# An antibody Fv against a gammaproteobacterial sulfurtransferase

The binder covers a patch of helices and loops on a sulfurtransferase from Gammaproteobacteria, where charged arginines lie beside hydrophobic side chains and exposed backbone. Every structure and binding effect here comes from computation, not from the laboratory.

Target: MNPARRITWPRDADGFLLDWHDWNESCAELLASEEHLVLTPAHHEILLMLRAYYARHAHSPAMRALVSLTRRELGPDKGRSIYLLQLFPGSPARLASKIAGLPKPEHCL

Starting design: VH: QVQLKESGPGLVAPSQSLSITCTVSGFSLTSYVVNWIRQPPGKGLEWLGMITSAGNKGYNSALKSRLSITKDNSKSQVFLKMNSLQTDDTARYYCARLDYLGDVLLGLGYWGQGTLVTVSA VL: DIQMTQTTSSLSASLGDRVTISCRASHDIDDELNWYQQKPDGTLKLLIYYADNLYSGVPSRFSGSGSGTDYSLTISNLEQEDVATYFCQQTDSSPWTFGGGTKLEIK

Predicted structure:
Amino acid sequence: MNPARRITWPRDADGFLLDWHDWNESCAELLASEEHLVLTPAHHEILLMLRAYYARHAHSPAMRALVSLTRRELGPDKGRSIYLLQLFPGSPARLASKIAGLPKPEHCL
Amino acid sequence: QVQLKESGPGLVAPSQSLSITCTVSGFSLTSYVVNWIRQPPGKGLEWLGMITSAGNKGYNSALKSRLSITKDNSKSQVFLKMNSLQTDDTARYYCARLDYLGDVLLGLGYWGQGTLVTVSA
Amino acid sequence: DIQMTQTTSSLSASLGDRVTISCRASHDIDDELNWYQQKPDGTLKLLIYYADNLYSGVPSRFSGSGSGTDYSLTISNLEQEDVATYFCQQTDSSPWTFGGGTKLEIK
């Protein structure tokens, strides 16, 4: 009898996914549960937006850029710091990037 | 006039639980995020966590196993509970409102006066 | 956790002086840095948000600067009412963390 294979995702010391290509909905749910979050459709649209951004730019947006990106992609009602904080309490840019399986937000030079 | 006021037990024995109430006025808990912060005597400030207007919670990970933040919107009250107290939990406990303007977070614009909690045998 | 360091714990200055209080983050915090004033009676007030933006009602003699890991609060034309302890705070990463504080006195 073969035991069920356990799926694991390699992470760095801060719990960030090491290879962003390994990410899927099960990975997102695990990462969110560690942060005491239950993902809703509103969370998912932010996560997918971030992953599309990362695919184009090869870095995760910091908070100011995240707000601007959200306003451009999802409109002015959602492109607000308070909207993002409601979904990702504490530090929205860092928390959303982590749950999206992306590296920590980068500061532009 | 925006006001927050903490009410707590004053003195608590080790291993017991702490309960503090933050009563707010001049704004609705359905519109603003409330944070909890503590300050040990003669020391700096430590963020404990927050409860959002929708009721979502974020906790300081170092303390999250012992913390619970809840609220009652109709009573304009936010509650902090902390279990398994030790003497190094002695501090002044503050609640504070997170301010924002449009798409910008402004920080903790309004603070209560704080309530001293002493953990002593 | 991001550690916030204010290496100067106490500072003495004269009325009318310009003083600068420093704050260093252990990691880049992308200007997600606030400054607070705690008066001797314990009252806390927000002064500066996002490194260099003046909060409503705060006198213009207060200003913030810095980026990355190094930040400063400057008080120009020091007044008696500025006697307080000043704390920096980062909001880039949970938990939100504060510096140890800098106590300002008028000599």

H: and L: mark the binder's heavy and light chains, each numbered sequentially; unprefixed residues belong to the target. Each variant is built on the incumbent, the best design so far, and compared with it.

## The heavy-chain loops

H:Y100, in CDR-H3, rests against I82. Is the H:Y100->A variant predicted to retain less affinity than the starting design?

Result: No, it holds more and becomes the incumbent. Alanine still touches I82, so the aromatic ring appears unnecessary and may crowd this spot.

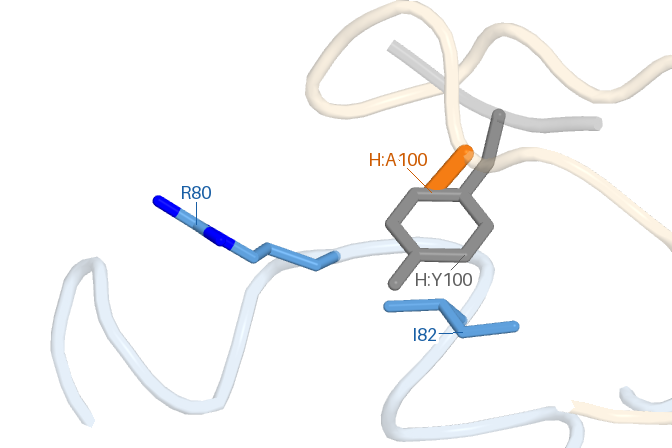
H:Y100->A near R80 and I82, with the old side chain gray, the new one orange and target residues blue. Here and below, any dashes link polar atoms that lie close in one sampled model; the text counts only contacts that most of the models share.

H:V33, in CDR-H1, lies against L85, and H:K57, in CDR-H2, grazes P89. How would H:V33->G + H:K57->G alter the modelled interaction?

Result: It would weaken it greatly, leaving no reliable pose. Glycines remove side-chain packing and may loosen both loops, though either change could be responsible.

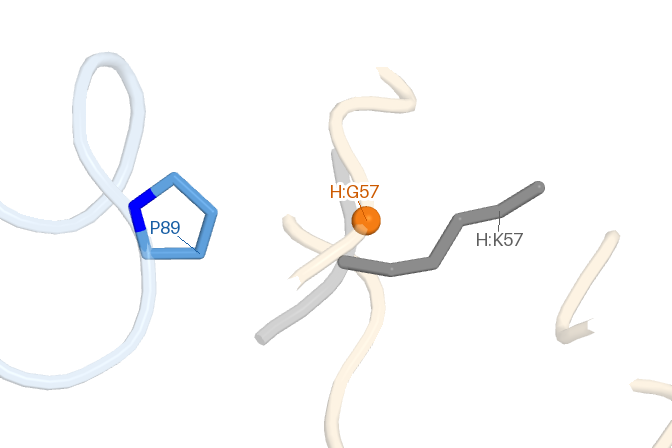
H:K57->G beside P89.

H:N56 touches L37 and P89 and hydrogen-bonds to the Q86 backbone. H:V104 touches V67, and its backbone bonds to S81. Does H:N56->D + H:V104->K show enhanced predicted affinity?

Result: No, sharply diminished, with no dependable placement. Aspartate cannot donate a side-chain hydrogen bond as asparagine does, and lysine brings charge to a greasy contact; either might be costly.

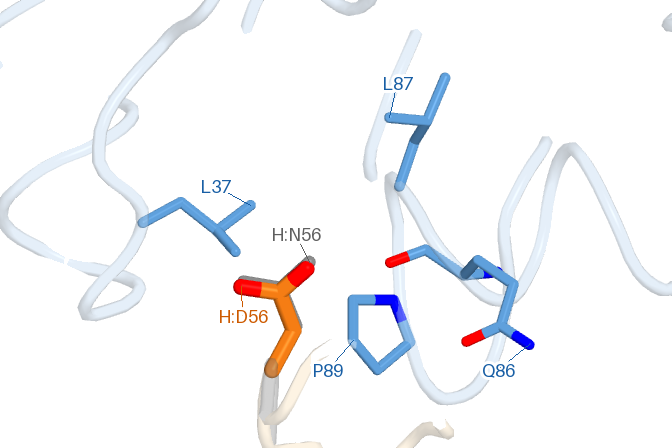
H:N56->D laid onto the earlier design's pose, with L37, Q86, L87 and P89.

## Around R64, Q86 and H107

H:D103 bonds to S81 backbone to backbone, and L:E32, in CDR-L1, leans on M63. Does H:D103->N + L:E32->Y hurt predicted binding?

Result: Yes, it hurts. Asparagine keeps the backbone bond, while tyrosine only brushes R64. New contacts with Q86 and C108 appear elsewhere, but the L:D31 salt bridge to R64 and the L:D92 bond to H107 vanish. Removing acids may suit this arginine-rich surface poorly.

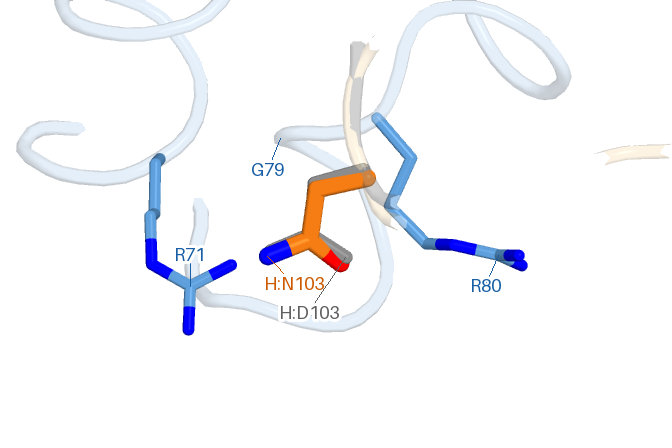
H:D103->N with R71, G79 and R80.

H:T52 hydrogen-bonds to Q86 and nestles against it and P89, while L:D31 pairs with R64. Is H:T52->F + L:D31->Q predicted to be affinity-enhancing, affinity-reducing or neutral?

Result: Strongly affinity-reducing, and the pose becomes uncertain. Phenylalanine trades a hydroxyl for bulk, and glutamine cannot form a salt bridge. Both could matter.

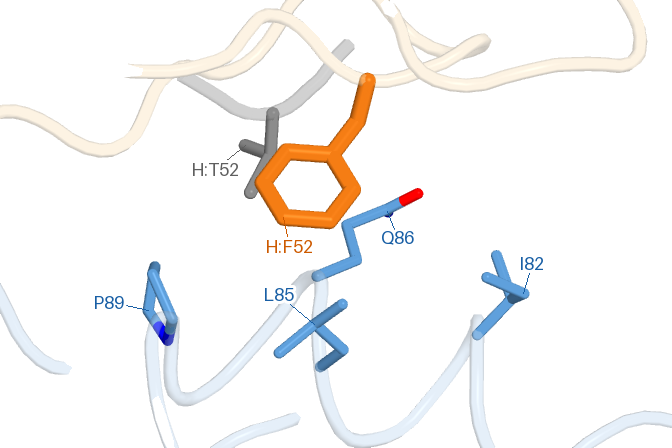
H:T52->F among I82, L85, Q86 and P89.

In CDR-L3, L:S93 skims S91 and H107, and L:S94 skims S91. Should we expect L:S93->Y + L:S94->H to retain less affinity than the incumbent?

Result: Yes, far less, with no trustworthy pose. The serines contribute little contact, so lack of room for the rings is a plausible cause.

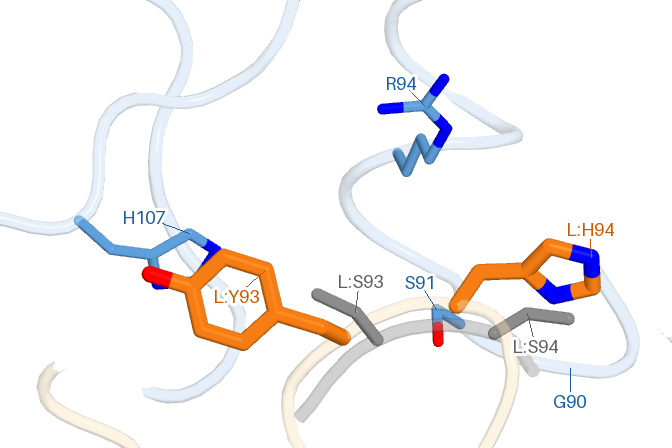
L:S93->Y + L:S94->H near G90, S91, R94 and H107.

L:Y50, in CDR-L2, lies along R64 and hydrogen-bonds to it; L:D92 bonds to H107. What would L:Y50->R + L:D92->G do to the modelled interaction?

Result: It would weaken it severely, and no convincing pose emerges. Arginine facing R64 may be repelled, while glycine lacks aspartate's bonding side chain.

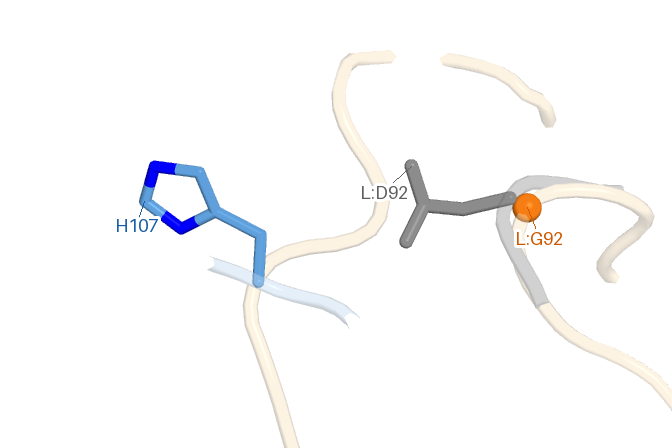
L:D92->G beside H107.

H:A54 makes only glancing contact with Q86, and L:E32 sits against M63. Is predicted affinity enhanced by H:A54->S + L:E32->Y?

Result: No, diminished. Serine stays marginal, and tyrosine touches both M63 and R64, so the contacts do not explain the loss. Both variants carrying L:E32->Y fare worse, which casts suspicion on it without isolating it.

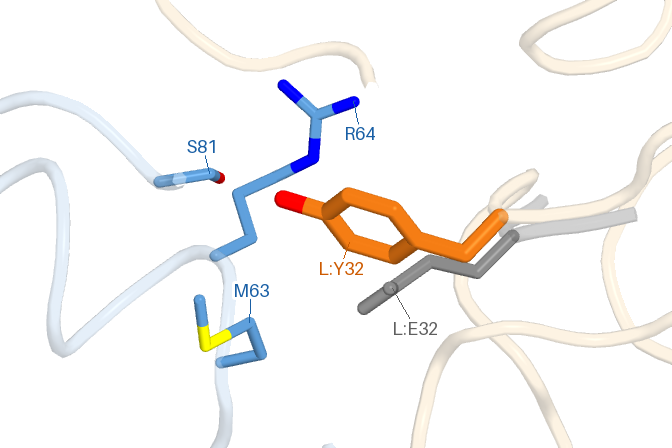
L:E32->Y with M63, R64 and S81.

## Along S81 to S91

H:L106, in CDR-H3, fits against S81 and I82. Is H:L106->I expected to hurt binding?

Result: Yes, it hurts. Isoleucine makes no lasting contact with the target. The two side chains are equally large and similarly hydrophobic, so shape probably decides: branching next to the backbone seems to fit less well.

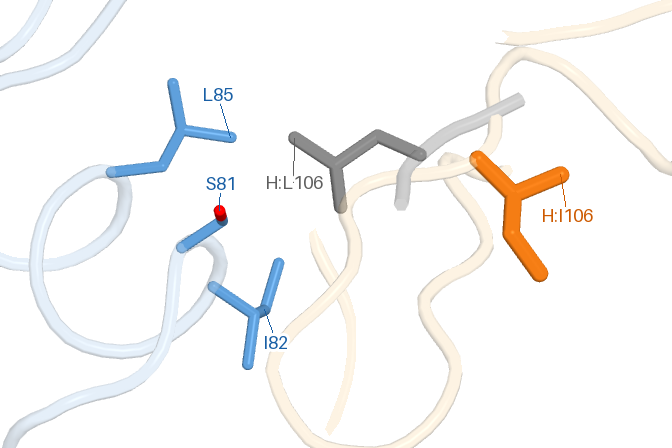
H:L106->I near S81, I82 and L85.

H:T52 still bonds to Q86 and touches P89, and L:S93 lightly meets S91 and H107. How should we classify the predicted effect of H:T52->R + L:S93->T?

Result: Strongly affinity-reducing, without a credible pose. Phenylalanine and arginine at H:52 both accompany large losses, suggesting a tight site, although neither is tried alone.

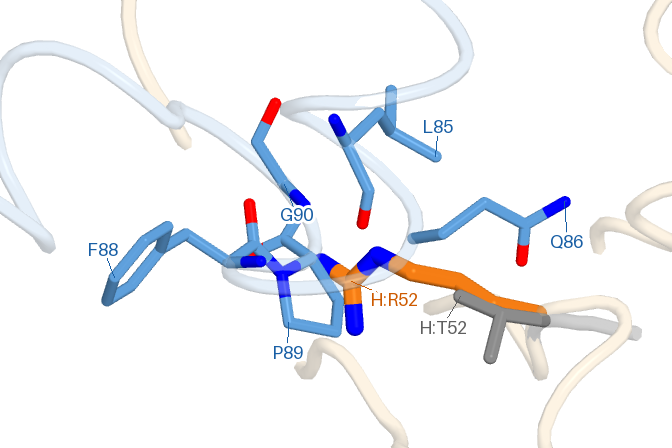
H:T52->R laid onto the earlier design's pose, with L85, Q86, F88, P89 and G90.

H:G58 just reaches P89, and L:S94 just reaches S91. Does H:G58->A + L:S94->A retain less predicted affinity than the incumbent?

Result: No, it holds more, and both changes carry forward. H:A58 settles against P89, while L:A94 touches G90 and bonds to S91 through its backbone. Methyl groups seem to suit this close approach, though their shares cannot be separated.

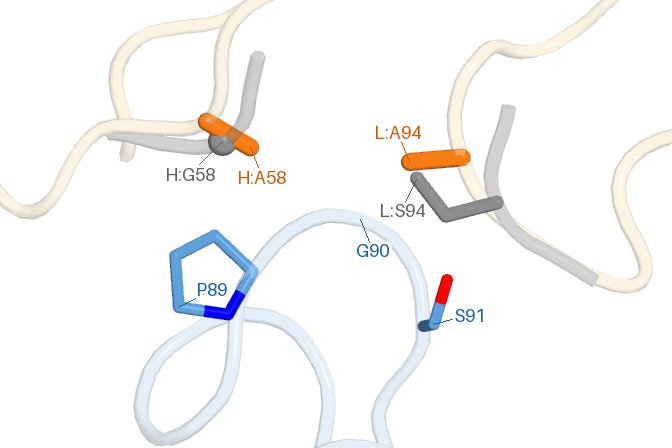
L:S94->A + H:G58->A around P89, G90 and S91.

Neither H:L101 nor H:G102, both in CDR-H3, touches the target consistently. How would H:L101->T + H:G102->D affect the modelled interaction?

Result: It would strengthen it, giving a new incumbent. Both residues now make backbone hydrogen bonds with S81, and H:D102 lies against R80. H:L105 gains contact with S81 and L85, and framework H:K64 reaches H36. The H:D103 bond to S81, the H:S53 backbone bond to Q86 and the H:V104 contact with V67 disappear. The loop seems to reseat itself, with an acid favorably placed beside an arginine.

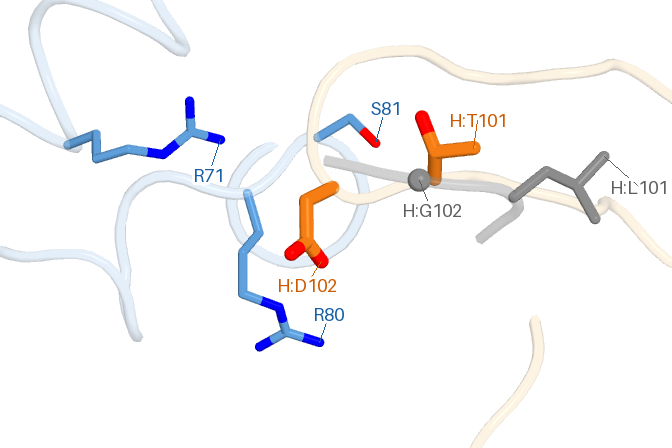
H:G102->D + H:L101->T with R71, R80 and S81.

L:A94 touches G90 and bonds to S91, while L:W96 covers G90 and hydrogen-bonds to its backbone. Does L:A94->L + L:W96->A enhance computed affinity?

Result: No, it is greatly diminished. Leucine reaches P89 and G90 but loses the S91 bond, and L:A96 makes no stable contact. H:A58 and H:K64 also lose their partners. Leucine apparently cannot replace tryptophan's flat ring and hydrogen-bond donor, and may itself push the chains apart.

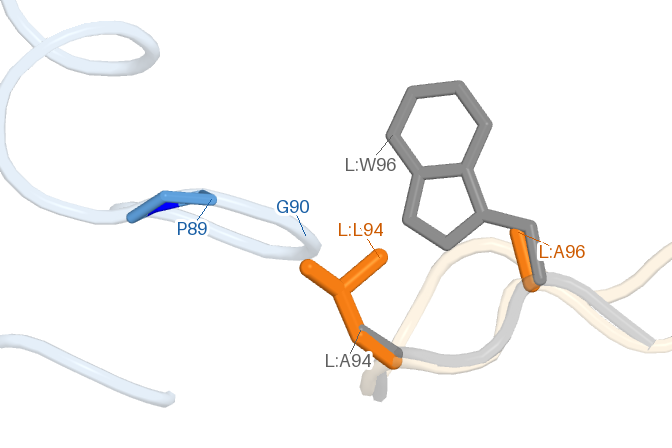
L:A94->L + L:W96->A at P89 and G90, with the old binder laid onto the new pose.

H:A54 now has no regular target contact, and L:T91 grazes G90. Does H:A54->G + L:T91->I hurt predicted binding?

Result: No, it helps, and both changes are kept. H:G54 bonds to Q86 through its backbone, while L:I91 has no persistent contact. H:T52 regains its Q86 bond, the H:D102 backbone bonds to R71, and L:D30 meets A62. Lost are the H:S53 bond to Q86, the L:D92 bond to S91 and the H:K64 packing against H36. Glycine may let CDR-H2 turn toward Q86, but isoleucine could contribute indirectly.

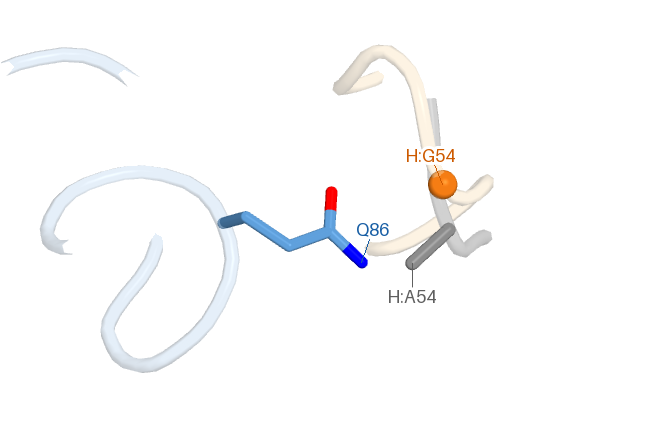
H:A54->G beside Q86.

H:T101 makes a backbone hydrogen bond with S81, and L:Y50 rests on R64. Is H:T101->R + L:Y50->H expected to enhance affinity, reduce it or leave it alone?

Result: It reduces affinity, so the incumbent stands. Histidine keeps the R64 contact and adds a hydrogen bond, but H:R101 disengages. H:D102 loses its bond to R71, and H:L105 leaves M63. A long positive side chain near the target's arginines may unsettle CDR-H3.

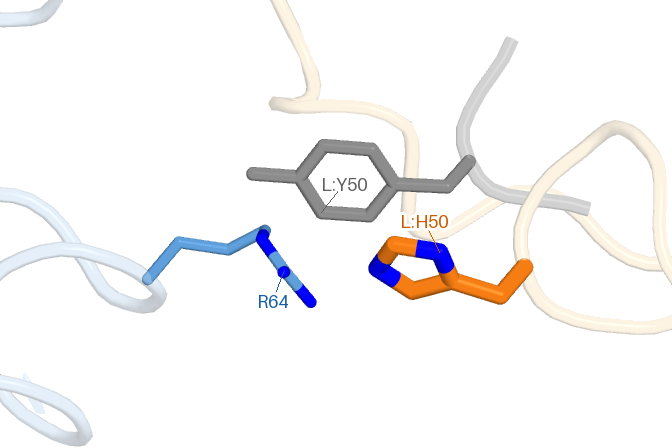
L:Y50->H against R64.

## What this target wants

The best design carries H:A54->G + H:G58->A + H:Y100->A + H:L101->T + H:G102->D + L:T91->I + L:S94->A. It is predicted to bind far better than the start, with a confidently modelled interface.

Final design: VH: QVQLKESGPGLVAPSQSLSITCTVSGFSLTSYVVNWIRQPPGKGLEWLGMITSGGNKAYNSALKSRLSITKDNSKSQVFLKMNSLQTDDTARYYCARLDATDDVLLGLGYWGQGTLVTVSA VL: DIQMTQTTSSLSASLGDRVTISCRASHDIDDELNWYQQKPDGTLKLLIYYADNLYSGVPSRFSGSGSGTDYSLTISNLEQEDVATYFCQQIDSAPWTFGGGTKLEIK

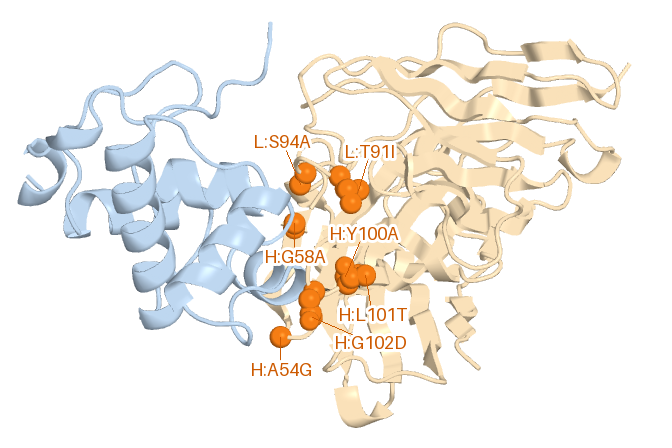
The whole final complex, with the target pale blue, the binder pale orange and side chains that differ from the start as orange spheres.

The predictions favor acids facing the target's arginines: H:D102 pairs with R80 and H:D103 with R71, while H:T101 and H:D102 hold S81 through backbone bonds. Hydrophobic H:V33, H:M50 and H:L105 cover L85, with alanine preferred to tyrosine at H:100 and leucine to isoleucine at H:106.

Q86 suits compact hydrogen-bonding partners, namely H:T52, H:G54 and H:N56. The stretch from P89 to S91 suits small H:A58 and L:A94 alongside the ring of L:W96. Toward the edges, L:Y50 rests on R64, and L:D28 and L:D30 meet H107.

The predictions disfavor bulk at H:52, L:93 and L:94, added positive charge, and removal of the light chain's acids or of L:W96. Those warnings come from paired changes, so each is less certain for any one position.